# Mutating a nanobody against CutA

An arginine on a helix of the bacterial divalent-cation tolerance protein CutA stood out at this site, offering both a charge to pair with and a long side chain to lie against. No nanobody described here was made or assayed, so all structures and outcomes were computed.

Target sequence: MLVVLCTCPPDQANRIAKVLVEQRVAACVNVTPSVQSIYRWQNELQKEEEALLLIKTSEAVWPALEKTLQQLHPYEVPEIIALPVARAATSYQRWVEENLCTD

Starting nanobody: QVQLVESGGGLVQAGGSLRLSCAASGSISSLWDVGWYRQAPGKQRELVAVIFRGGIALYADSVEGRSTISSDNAKNTVYLQLSSLKPEDTAVYYCNAELLLPHRGEEPVDYWGQGTQVTVSS

Numbering ran sequentially along each chain, without an antibody scheme. Each mutation was made in the parent sequence, the best design at that point.

## Trial 1: p.Leu100Phe

Had p.Leu100Phe been adopted, the target was predicted to be held more weakly. In CDR3, Leu100 had rested against the target's loop at Pro74, Tyr75 and Glu76. The phenylalanine variant could not be placed reliably, so crowding by the larger ring remained only a possibility.

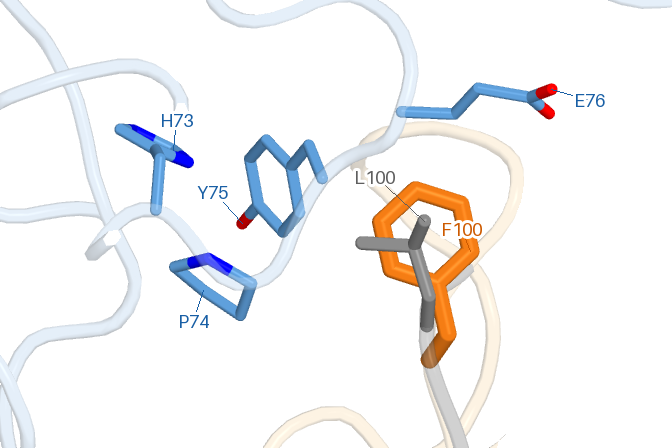
The p.Leu100Phe site, with the old side chain gray, the new one orange and target His73, Pro74, Tyr75 and Glu76 blue. In every panel, a dashed line is a polar contact in that particular model; the text counts only contacts that most of the models share.

## Trial 2: p.Arg104Phe

With the parent sequence as the baseline, p.Arg104Phe lowered predicted affinity. This CDR3 arginine had formed salt bridges with target Glu50 and Glu79, hydrogen-bonded to Thr7 and lain against Tyr39, Glu50 and Tyr75. No dependable complex emerged with phenylalanine, plausibly because a neutral ring could not satisfy the acidic pair.

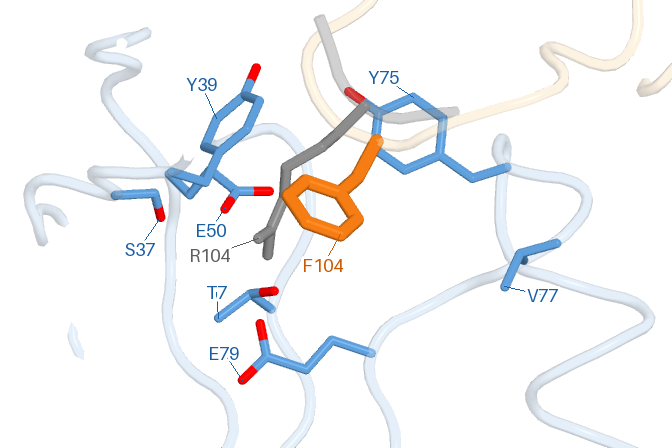
Mutation p.Arg104Phe among target Thr7, Tyr39, Glu50, Tyr75 and Glu79.

## Trial 3: p.Trp32Asn

Variant p.Trp32Asn was modelled as a greatly improved binder and became the parent sequence. The CDR1 tryptophan had covered target Gln12, Leu72, His73 and Pro74, hydrogen-bonding to the backbone of Leu72 and His73. Asparagine kept only the Leu72 bond.

In CDR2, however, Arg53 now met target Gln71, Leu58 reached target Val19, and the Tyr59 backbone hydrogen-bonded to target Lys18. Removing the bulky indole may have let the nanobody settle closer to the helices.

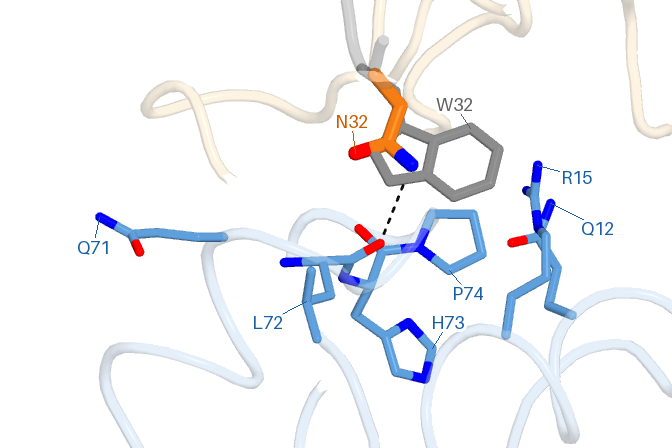
Mutation p.Trp32Asn beside target Gln12, Leu72, His73 and Pro74.

## Trial 4: p.Pro102Leu

Adopting p.Pro102Leu was expected to loosen the hold on the target. Pro102 in CDR3 had only grazed target Glu76 and Val77. Leucine made main-chain hydrogen bonds with both and leaned on Glu76, while binder Arg104 gained packing against target Glu50. These added contacts did not explain the decline.

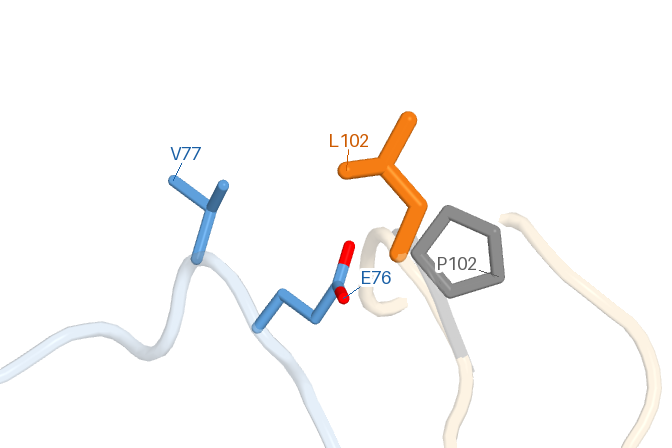
Mutation p.Pro102Leu next to target Glu76 and Val77.

## Trial 5: p.Arg104Leu

Relative to the parent sequence, p.Arg104Leu sharply lowered computed affinity. Arginine had hydrogen-bonded to target Thr7 and Ser37 and paired with Glu50 and Glu79. Leucine's hydrocarbon side chain could do neither, a likely cause, although the variant yielded no trustworthy binding geometry to inspect.

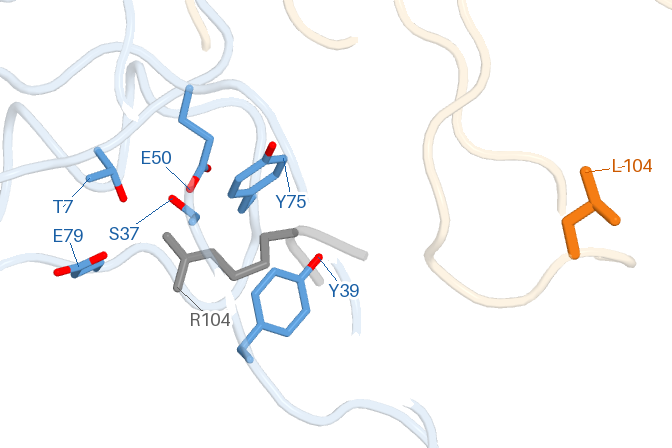
Variant p.Arg104Leu laid onto the earlier design's pose, with target Thr7, Ser37, Glu50 and Glu79.

## Trial 6: p.Arg104Lys

Variant p.Arg104Lys behaved in the prediction much like the parent sequence, which was retained. Lysine lost the hydrogen bond to target Ser37 but preserved the Thr7 bond, the tyrosine contacts and the salt bridges to Glu50 and Glu79. A long, positive side chain therefore seemed more important than arginine's particular shape.

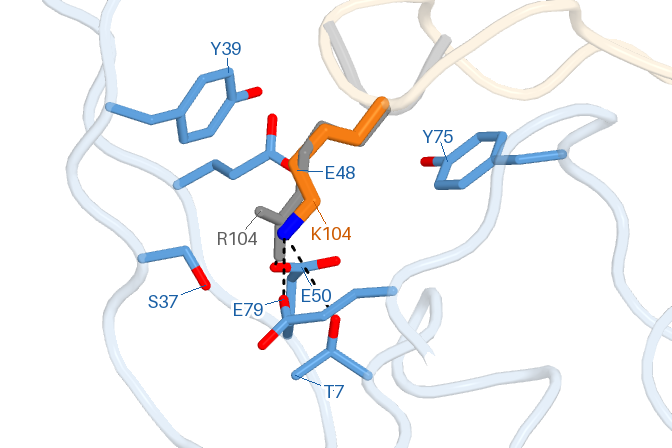
Mutation p.Arg104Lys among target Thr7, Ser37, Tyr39, Glu50 and Glu79.

## Trial 7: p.His103Leu

With p.His103Leu in place, the predicted grip on the target weakened. Both side chains at this CDR3 position lay against target Trp41, so the contacts left the difference unexplained. A flat imidazole may have suited the indole better than a branched chain did.

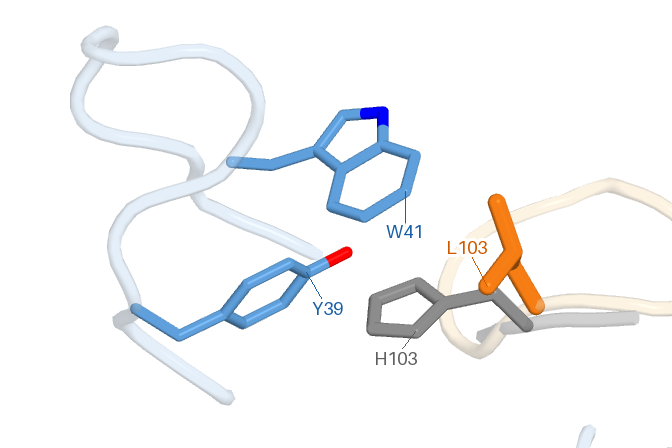
Mutation p.His103Leu near target Tyr39 and Trp41.

## Trial 8: p.Glu98Arg

Compared with the parent sequence, p.Glu98Arg raised predicted affinity and was carried forward. The CDR3 glutamate had hydrogen-bonded to target Gln12 and paired with Arg15. Arginine instead formed a salt bridge with target Asp11 and lay along Gln12.

This helix offered partners of either charge, and the longer side chain perhaps reached its partner more comfortably. An unfavorable approach of binder Glu64 to target Glu22 also disappeared in this model.

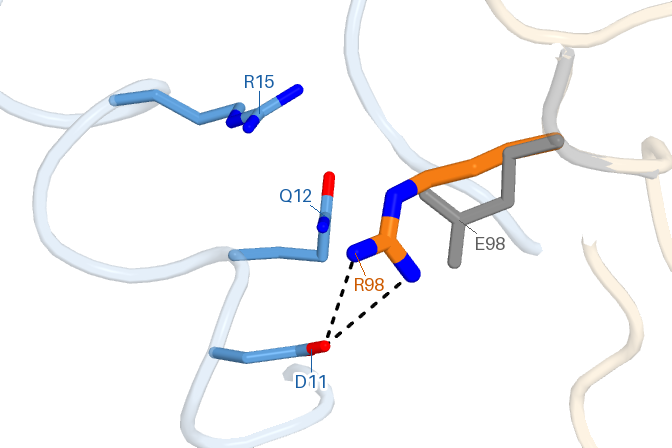
Mutation p.Glu98Arg beside target Asp11, Gln12 and Arg15.

## Trial 9: p.Asn32Ser

Variant p.Asn32Ser emerged as a better predicted binder and became the parent sequence. Serine kept the contact that asparagine had by then made with target Pro74, but gave up the hydrogen bond to the Leu72 backbone. The progression from tryptophan through asparagine to serine suggested that small size mattered more here than hydrogen bonding.

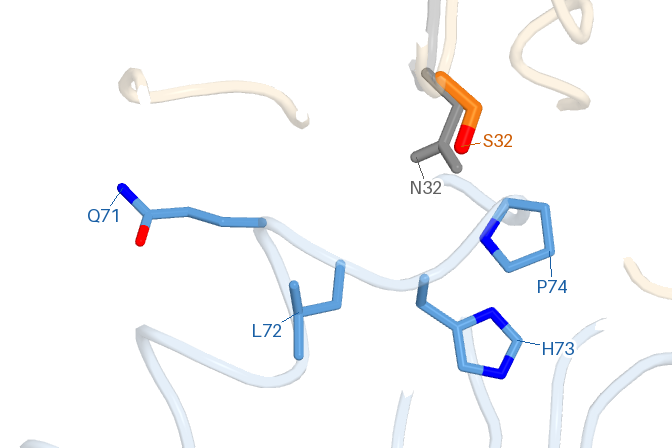
Mutation p.Asn32Ser near target Leu72, His73 and Pro74.

## Trial 10: p.Gly54Leu

Had p.Gly54Leu been kept, a weaker hold would have been expected. Gly54 in CDR2 had scarcely reached target Gln71, whereas leucine rested against it. That contact did not account for the loss; the loop may have needed glycine's backbone freedom.

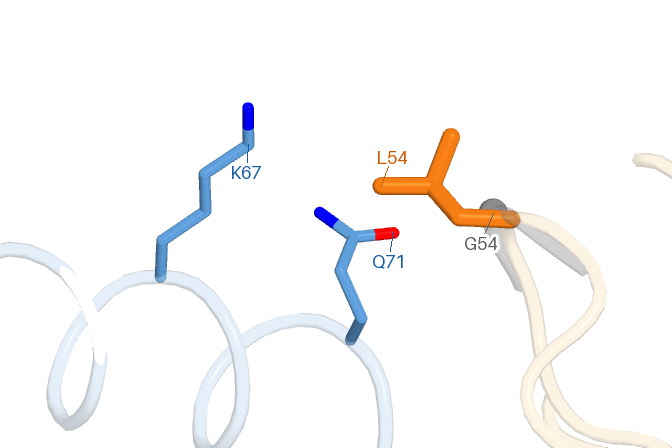
Mutation p.Gly54Leu near target Lys67 and Gln71.

## Trial 11: p.Arg104Pro

Against the parent sequence, p.Arg104Pro reduced modelled affinity. Proline touched target Tyr39, Glu50 and Tyr75 but lacked arginine's salt bridges and its bond to Thr7. Binder Pro102 also lost a main-chain hydrogen bond it had acquired with target Val77. Packing alone apparently could not replace the charge, and proline may also have distorted the loop.

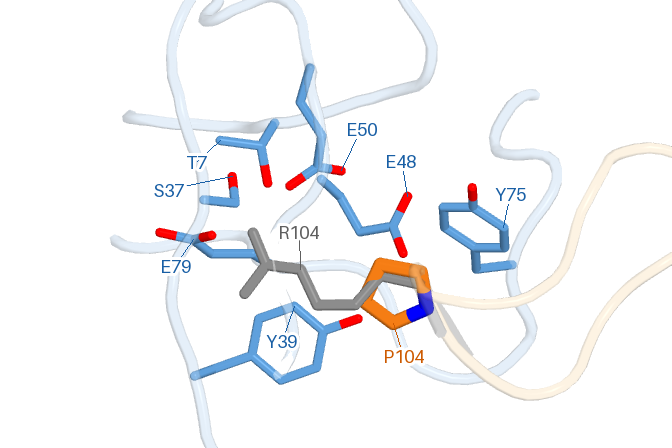
Mutation p.Arg104Pro among target Tyr39, Glu50, Tyr75 and Glu79.

## Trial 12: p.Phe52Lys

Variant p.Phe52Lys was computed to be a severely compromised binder. The CDR2 phenylalanine had lain against target Arg15 and Leu72. Lysine still touched Leu72 and added hydrogen bonds to its backbone and to target Gln12, but placed a positive charge near Arg15. Binder Arg98 now sat close to that arginine too. Repulsion and the loss of aromatic packing probably outweighed the new bonds.

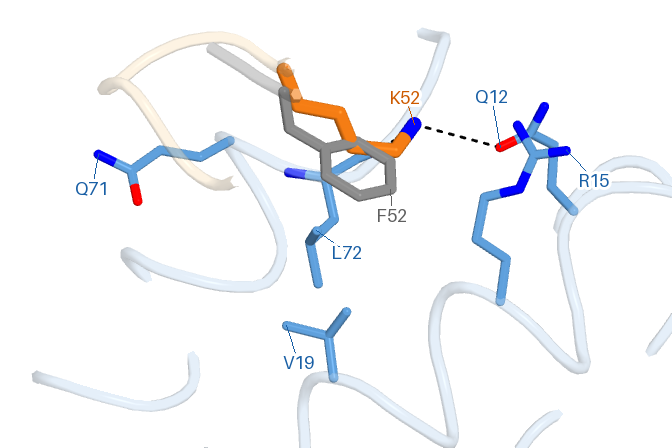
Mutation p.Phe52Lys beside target Gln12, Arg15 and Leu72.

## Trial 13: p.Leu101Ile

With p.Leu101Ile, the target was predicted to be held about equally tightly, and the parent sequence stayed. Isoleucine preserved this CDR3 position's main-chain bonds to target Pro74 and Glu76 and its contact with Tyr75, while adding packing against Pro74.

Elsewhere, binder Ser32, Arg98 and Leu100 lost contact with target Pro74, Gln12 and Tyr75, respectively, and Arg98 approached target Arg15. The intact backbone pairing may have cushioned these shifts.

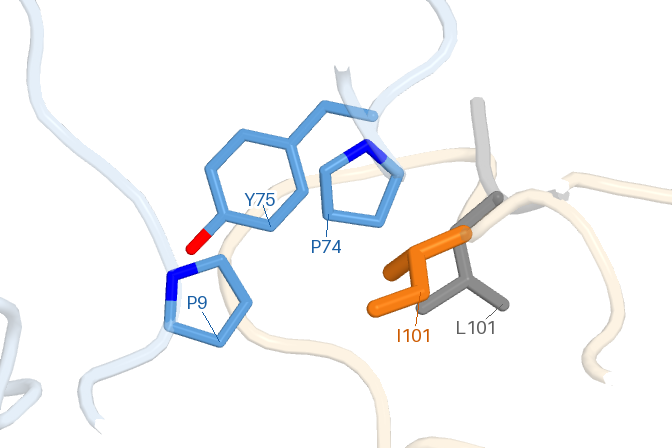
Mutation p.Leu101Ile near target Pro9, Pro74 and Tyr75.

## Trial 14: p.Pro102Phe

Mutation p.Pro102Phe kept computed affinity near the level of the parent sequence and was not adopted. Phenylalanine retained proline's main-chain bond to target Val77, added another to Glu76 and rested against both residues. The extra contact brought no evident benefit.

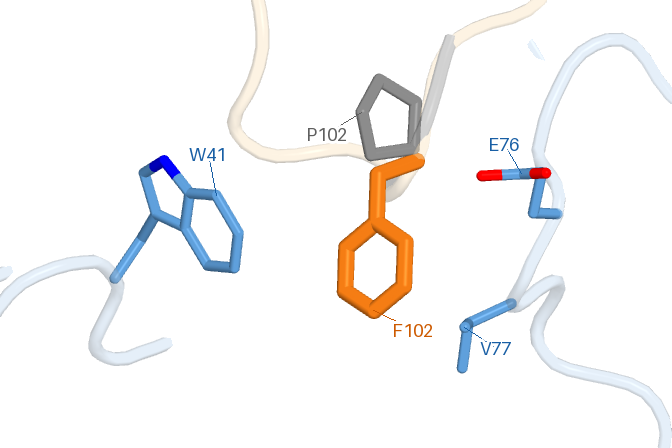
Mutation p.Pro102Phe beside target Trp41, Glu76 and Val77.

## Trial 15: p.Tyr59Lys

Variant p.Tyr59Lys was modelled as roughly equivalent to the parent sequence and was set aside. Tyr59 in CDR2 had hydrogen-bonded to target Lys18 through its backbone, whereas the new lysine made only glancing contact. Neither that bond nor the ring appeared essential.

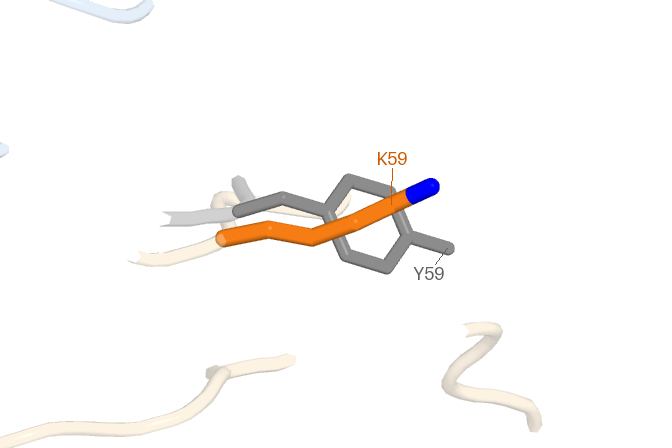
Mutation p.Tyr59Lys, with no target residue close enough to be drawn.

## Trial 16: p.Pro102Leu

Introduced into the updated parent sequence, p.Pro102Leu was expected to leave the hold on the target about unchanged, so proline remained. Leucine kept the main-chain bond to target Val77 and again bonded to and leaned on Glu76, while binder His103 gained contact with Val77. The same mutation had fared worse before p.Glu98Arg and p.Asn32Ser, suggesting that its effect depended on the surrounding sequence.

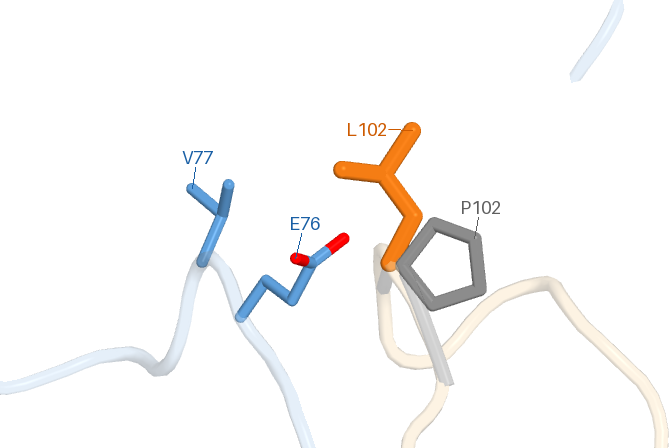
Mutation p.Pro102Leu alongside target Glu76 and Val77.

## The resulting design

The best design carried p.Trp32Ser, reached through asparagine, and p.Glu98Arg. Its predicted binding was far better than that of the starting nanobody, and its interface was modelled with confidence, although binder Glu64 again lay near the like charge of target Glu22.

Final sequence: QVQLVESGGGLVQAGGSLRLSCAASGSISSLSDVGWYRQAPGKQRELVAVIFRGGIALYADSVEGRSTISSDNAKNTVYLQLSSLKPEDTAVYYCNARLLLPHRGEEPVDYWGQGTQVTVSS

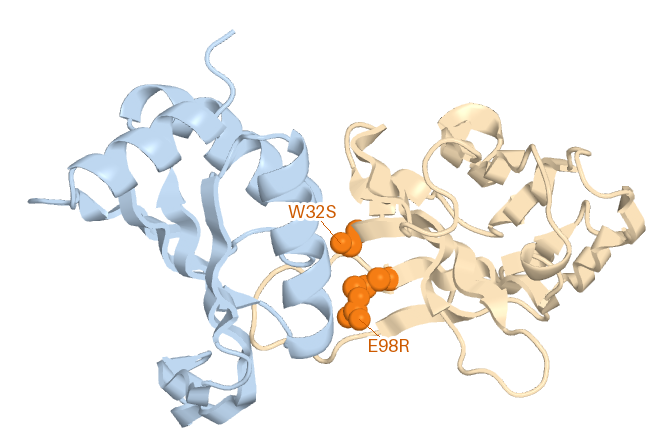
The whole final complex, with the target pale blue, the binder pale orange and the side chains changed by p.Trp32Ser and p.Glu98Arg as orange spheres.

## What CutA wanted from a binder

In CDR3, the predictions favored arginine or lysine at 104, facing target Glu50 and Glu79, and arginine at 98, facing target Asp11. They preferred histidine to leucine at 103, against target Trp41. Leucine at 100 and leucine or isoleucine at 101 suited the target's Pro74 to Val77 loop, which binder positions 101 and 102 held through backbone hydrogen bonds.

In the other loops, they favored a small residue at 32, glycine at 54 and phenylalanine at 52 against target Arg15 and Leu72. Binder Asp33, Tyr37 and Leu58 also engaged Arg15, though they were never varied.

The predictions argued against uncharged replacements at binder position 104, lysine at 52, and bulk at 32, 54 or 100. Added contacts alone were a poor guide, and matching charges and leaving the loops room to settle appeared to matter more.